User: The target is a PapG chaperone-binding domain-containing protein from Serratia, possibly just one domain of it: MPGGAQCVAPEVSQNICDIRKRLIELNHGRLRAEEINGNAATAQLTVVCTMPFTVPVMSADRSGDLYFNGGKQFRSELKINGVDIGTGLVVKTNSAGTPLTLTSTLAGYDGSVGEFQGSKIIIVSLP

The starting nanobody is: EVQLVESGGGVVQPGGSLRLSCVASRIFSSSSIMAWYRQTPGNQRDWLATIIFEGYPSYADSVKGRFTVSRDNAKNTVYLQMNSLRPEDTALYYCRDNQNGYWGQGTLVTVSS

Predicted complex (target, then binder):
Amino acid sequence: MPGGAQCVAPEVSQNICDIRKRLIELNHGRLRAEEINGNAATAQLTVVCTMPFTVPVMSADRSGDLYFNGGKQFRSELKINGVDIGTGLVVKTNSAGTPLTLTSTLAGYDGSVGEFQGSKIIIVSLP
Amino acid sequence: EVQLVESGGGVVQPGGSLRLSCVASRIFSSSSIMAWYRQTPGNQRDWLATIIFEGYPSYADSVKGRFTVSRDNAKNTVYLQMNSLRPEDTALYYCRDNQNGYWGQGTLVTVSS
């Protein structure tokens, strides 16, 4: 080996799948109490694989509901392409990415006042 | 402005079905979020169903499995298919543009033997 350099052949790249944005924001805006139930927000979620592949996409906790105010009533029901994110769906994609529609629909309003927010982790299962 | 007109209400026996329609006054698909509500006298409007675009419905627990919301953007129309109707479904039914905040005037559904 001239120069003492180590010759390392690169490993064949494994197919890596991920969601293009690290943070996706669903903003319901300012709502009066009577506007809360049935209010919805949408965002685009793009799934990318380095090579063409079919992967499942779902919430990490396997729940489609994001509860507010520490309760079990007032919630966001989260779906991807109309499918509950706790159930998830299988997505065919590639390096160009596949856009999906992420939706949040508010339900179970409990009469609380003030701001409400929460977060949920969405994962792409590795092949 | 957008005007929403509901139709299809009427009298039906328990266990029956009705299909409500909501036609928007403008022919275009600028509102992505449409919804159905109902109201009984002396009560606030209860949410029933929301449809985002043509394919992403959500339902209140009280109507899951019995009601189906759908949308035909070419006809600028939102539908509510109501099956297995019960007397407690008797109400004035409204559609709403939940993106822009417009209400329809309502259509009456009466479920009675």

Numbering each chain sequentially, how does the nanobody sit?

Expert: The structures and all effects on binding are computed predictions, not measurements. The nanobody lies against target strands and nearby loops. Its I33, Y37, W47, T50 and N98 meet the target's N37–A40 stretch. Its CDR2 loop reaches target K79, N81, G82 and T101–T105, while binder D61 and R96 form salt bridges with target R75 and E35.

User: The first candidate is Y56→D. The tyrosine rests against target N81, G82 and T101. What happens?

Expert: Predicted affinity decreases sharply, and no reliable pose emerges. A short, charged side chain probably cannot cover the surface that the ring does.

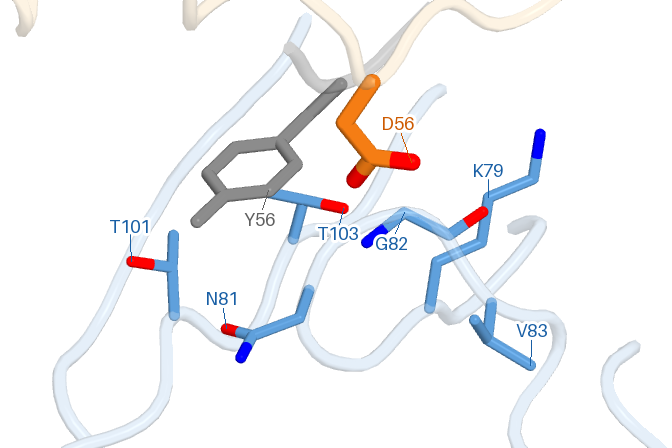
Y56→D overlaid on the earlier pose near target N81, G82 and T101, with the old side chain gray, the new one orange and target residues blue. Each close-up shows one of several predicted models, with close polar atoms joined by dashes; the text goes by what most predictions agree on, which may be fewer bonds.

User: What about F28→I, I52→V and F53→M? F28 has no stable contact, I52 lies against target A40 and T103, and F53 grazes target T101.

Expert: The trio is predicted to be helpful and becomes the working design. V52 now leans on target T42, I28 stays clear, and M53 still only brushes T101. Valine may fit better, but no substitution can be credited alone.

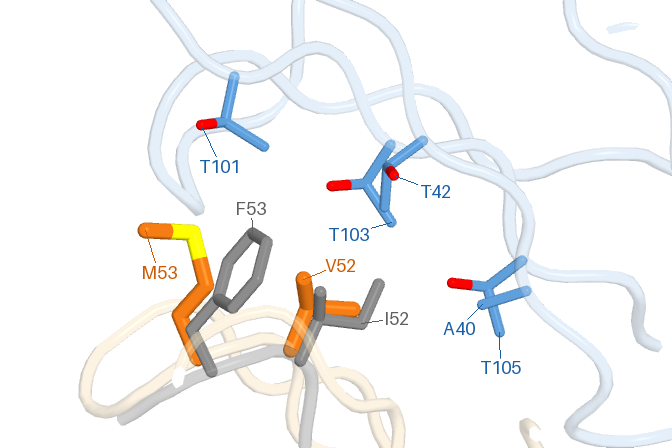
I52→V and F53→M near target A40, T42, T101 and T103.

User: Next are Y56→W, P57→K and S58→M. Y56 now also hydrogen-bonds to target N81, P57's backbone bonds to target K79, and S58 bonds to target K79 and T105.

Expert: The calculation strongly disfavors this set and cannot place the binder with confidence. Enlarging three neighbors may crowd CDR2, though their effects cannot be separated.

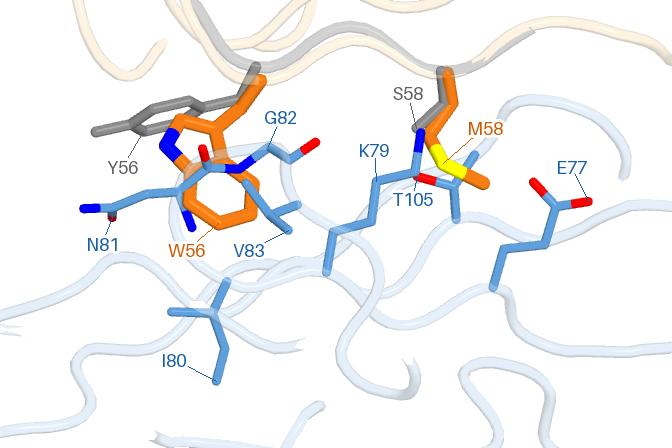
Y56→W and S58→M overlaid on the earlier pose near target K79, N81 and T105.

User: In CDR1, I33 sits against target A40. How does I33→D fare?

Expert: It is expected to hurt badly, and the pose becomes uncertain. Burying a charge against alanine's methyl group would likely cost water contacts with nothing to replace them.

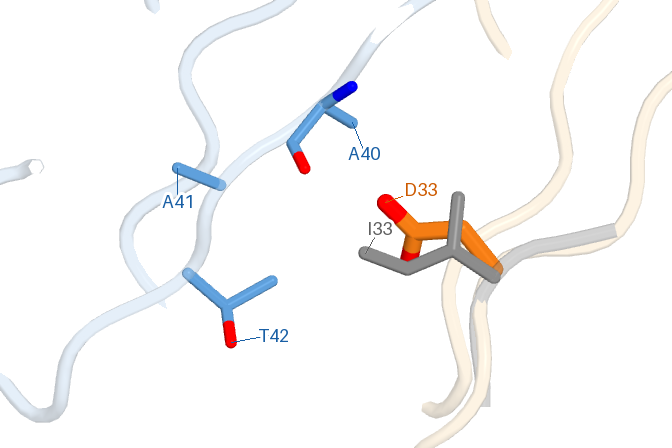
I33→D overlaid on the earlier pose near target A40, A41 and T42.

User: And G101→H, in CDR3? The glycine makes no lasting contact.

Expert: Predicted affinity increases, so it joins the working design. H101 packs against target E35 and hydrogen-bonds to it, plausibly adding contact where glycine offers none. Binder N98 also shifts from the backbone of target G38 to that of A40, and settles against N39.

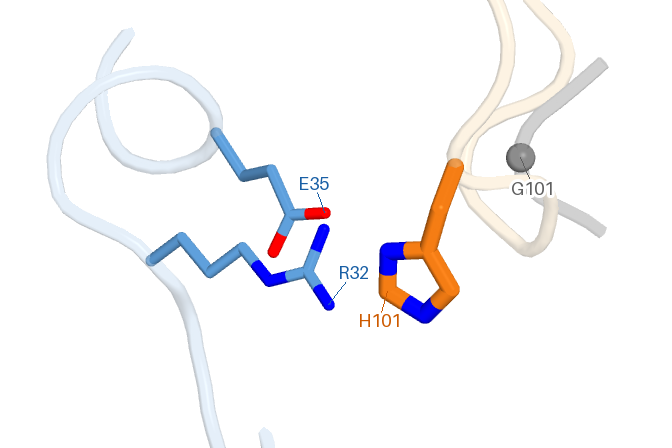
G101→H near target R32 and E35.

User: Consider Y56→L, S58→I and N98→G. Y56 keeps its contacts, S58 now bonds only to target K79, and N98 bonds to target N39 and A40.

Expert: Together they are predicted to weaken binding greatly, with no dependable pose. All three remove hydrogen-bonding side chains, which may explain it, but their shares are unknown.

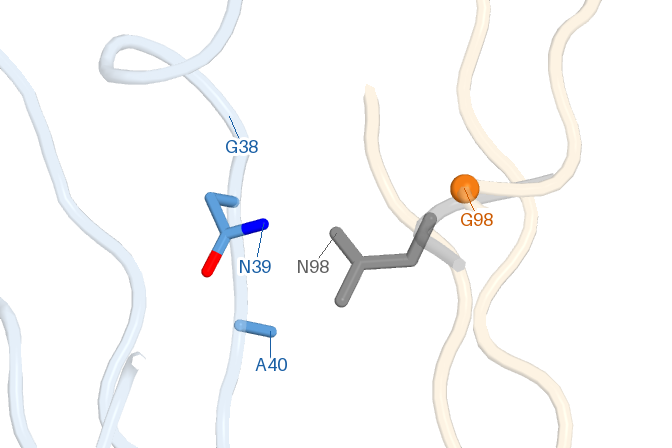
N98→G overlaid on the earlier pose near target G38, N39 and A40.

User: What does S58→L do alone, given serine's bond to target K79?

Expert: It is predicted to be very harmful, leaving the binder's placement unresolved. Leucine cannot hydrogen-bond through its side chain and may be too large here.

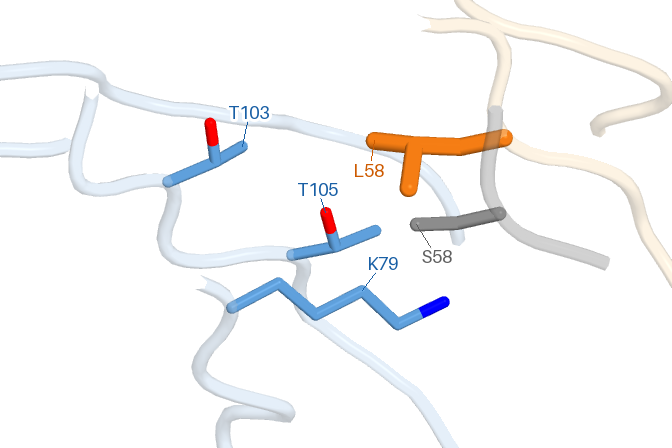
S58→L near target K79, T103 and T105.

User: Binder T50 hydrogen-bonds to the backbone of target G38. What about T50→G?

Expert: Predicted affinity falls steeply, and no convincing complex forms. Glycine lacks the hydroxyl, and it may also leave a gap and loosen the binder's strand.

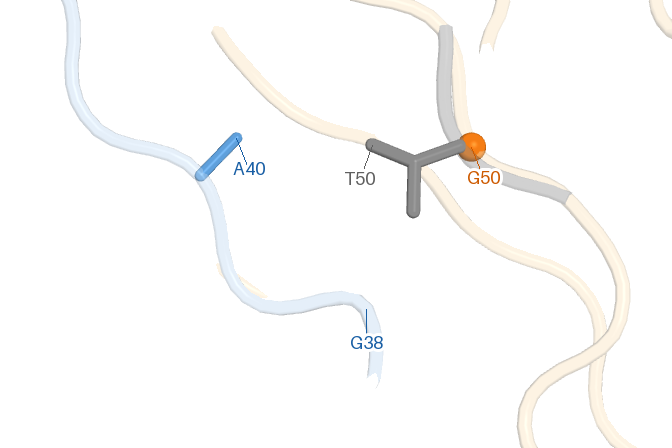
T50→G overlaid on the earlier pose near target G38 and A40.

User: How about S58→W, again replacing the serine that bonds to target K79?

Expert: This is heavily disfavored by the calculation, with no trustworthy pose. Taken with leucine, it suggests that the site has little room for bulk or needs serine's hydroxyl.

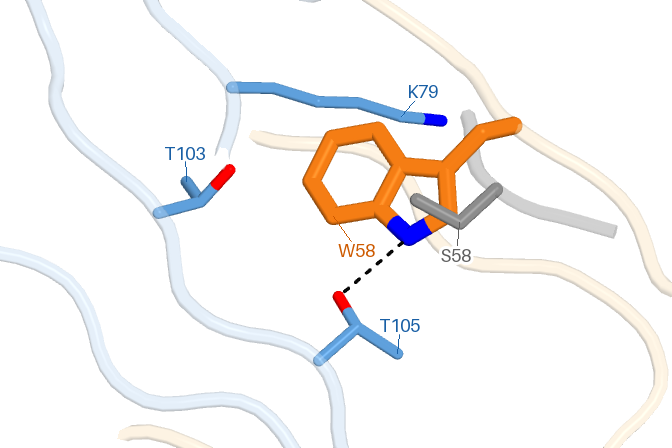
S58→W near target K79, T103 and T105.

User: Binder R96 lies against target E35 and forms a salt bridge with it. What follows from R96→H?

Expert: It is predicted to strengthen binding and is carried into the working design. H96 has no persistent target contact. Binder S58 switches its bond from target K79 to T105, and N98 leaves target A40 to bond with G38 and N39. The contacts don't clearly explain the gain, though binder H101 still touches E35, perhaps making arginine dispensable.

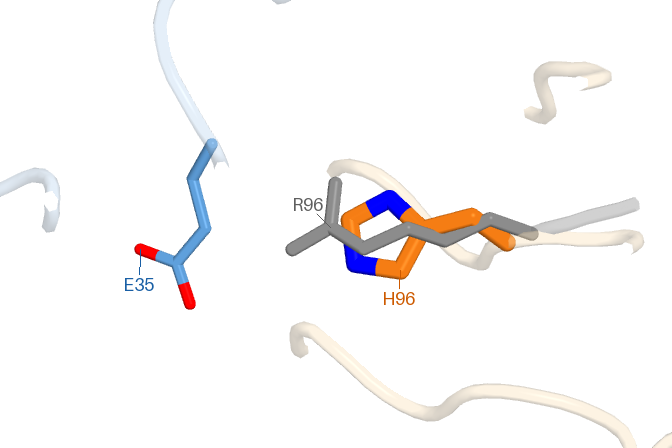
R96→H near target E35.

User: Now Y56→V. The tyrosine bonds to target N81 and covers N81, G82 and T101.

Expert: Expect it to hurt considerably, according to the calculation. Valine touches only N81, without the hydrogen bond. Like aspartate, it is probably too short to span the patch.

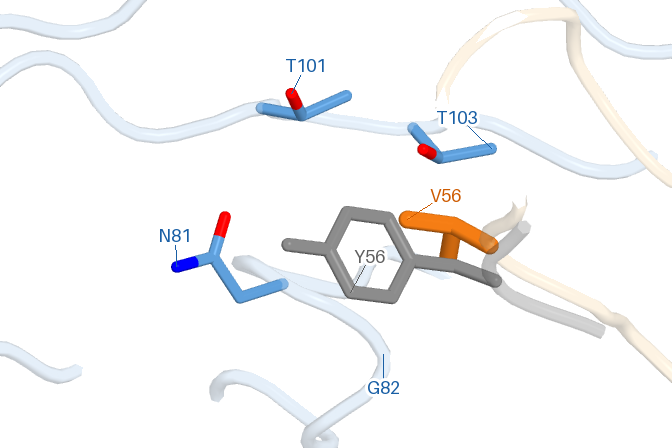
Y56→V near target N81, G82 and T101.

User: What if T50→Y, Y56→T and N98→Y come together? T50 bonds to target G38, Y56 covers the N81 patch, and N98 bonds to target G38 and N39.

Expert: A large decrease in affinity is predicted, and the pose is unreliable. Losing the ring at 56 could suffice, but the added bulk at 50 and 98 may contribute.

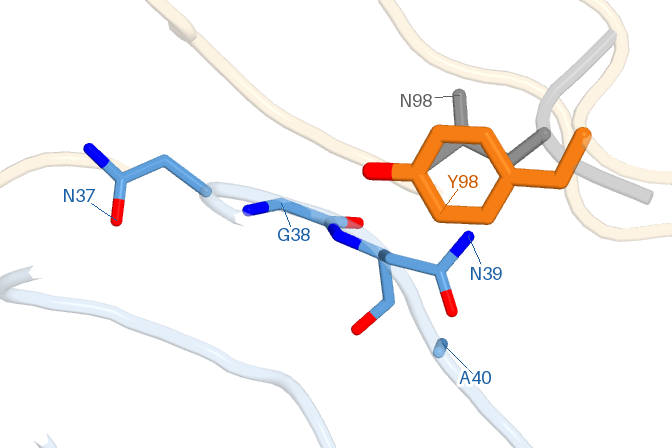
N98→Y overlaid on the earlier pose near target G38, N39 and A40.

User: Take I33→N, S58→D and N98→D. The old residues touch target A40, T105 and G38–N39, respectively.

Expert: The combination is predicted to be severely harmful and yields no settled pose. A polar group beside A40 and new charges at the interface could each be costly, but none is isolated.

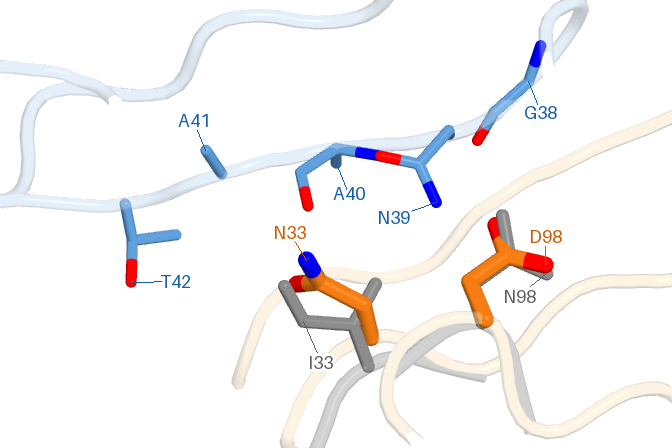
I33→N and N98→D overlaid on the earlier pose near target G38, N39 and A40.

User: And I33→M, V52→G and N98→S? I33 meets target A40, V52 meets target T42, and N98 bonds to target G38 and N39.

Expert: Predicted binding weakens markedly, with the binder's position left in doubt. Shortening 52 and 98 while reshaping 33 may spoil the fit along this strand, though the responsible substitution is unclear.

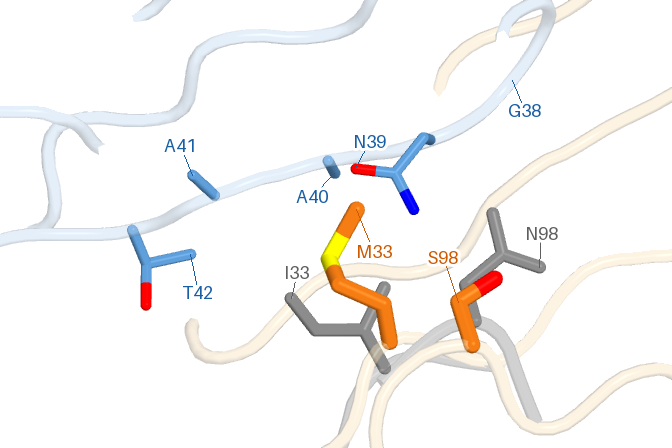
I33→M and N98→S overlaid on the earlier pose near target N39, A40 and T42.

User: P57 bonds to target K79 through its backbone. What does P57→E do?

Expert: The calculation disfavors it by a wide margin. Yet E57 keeps the backbone bond, and binder N98 gains contacts with target N39 and A40, so the contacts don't account for the result. Proline's rigidity may help hold CDR2 in shape.

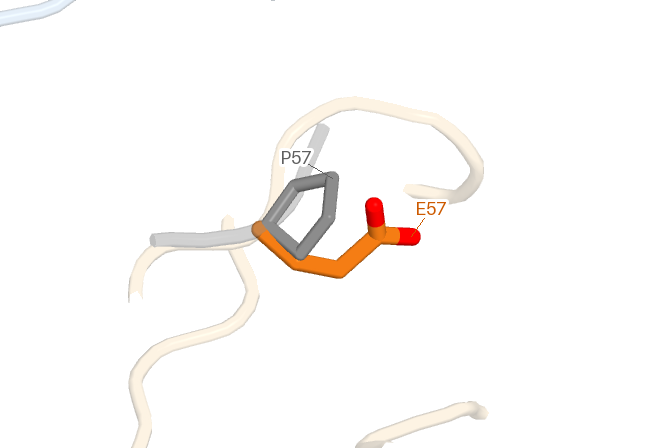
P57→E, with no target residue close enough to be drawn.

User: What about T50→Y alone, replacing the threonine that bonds to target G38?

Expert: It is expected to hurt a great deal. Y50 lies against target A40 and T105 and bonds to T105, while binder I33 gains target A41. However, the G38 bond disappears, and binder W47, V52 and Y56 lose contact with target T105, T42 and G82, respectively. The ring probably displaces its neighbors. With glycine also disfavored, threonine's size and hydroxyl both seem to suit the site.

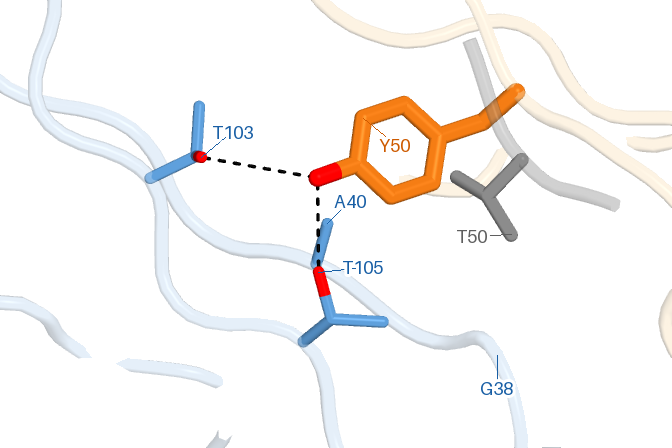
T50→Y near target G38, A40 and T105.

User: Which design comes out best overall?

Expert: The working design, carrying F28→I, I52→V, F53→M, R96→H and G101→H, has a confidently modelled interface and is predicted to bind far better than the start. Its sequence is: EVQLVESGGGVVQPGGSLRLSCVASRIISSSSIMAWYRQTPGNQRDWLATIVMEGYPSYADSVKGRFTVSRDNAKNTVYLQMNSLRPEDTALYYCHDNQNHYWGQGTLVTVSS

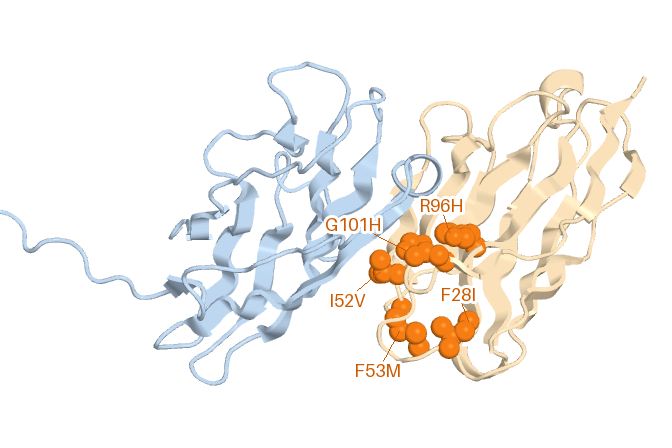
The final complex, with the target pale blue, the binder pale orange and side chains that differ from the start as orange spheres.

User: So what does this target want from a binder?

Expert: The predictions favor nonpolar I33 against target A40, small polar T50 and S58 bonding to target G38 and T105, and the Y56 ring across target N81, G82 and T101, with proline at 57 beside it. They also favor histidine at binder 101 against target E35 and, with that present, histidine over arginine at 96.

Binder V52 on target T42 and N98 along target G38–N39 belong to the favored interface, though neither is changed alone. Framework Y37 and W47 engage target N37 but are never varied.

The predictions argue against aspartate at 33, short side chains at 56, glutamate at 57, bulky hydrophobic groups at 58, and either removing the side chain or adding a large ring at 50.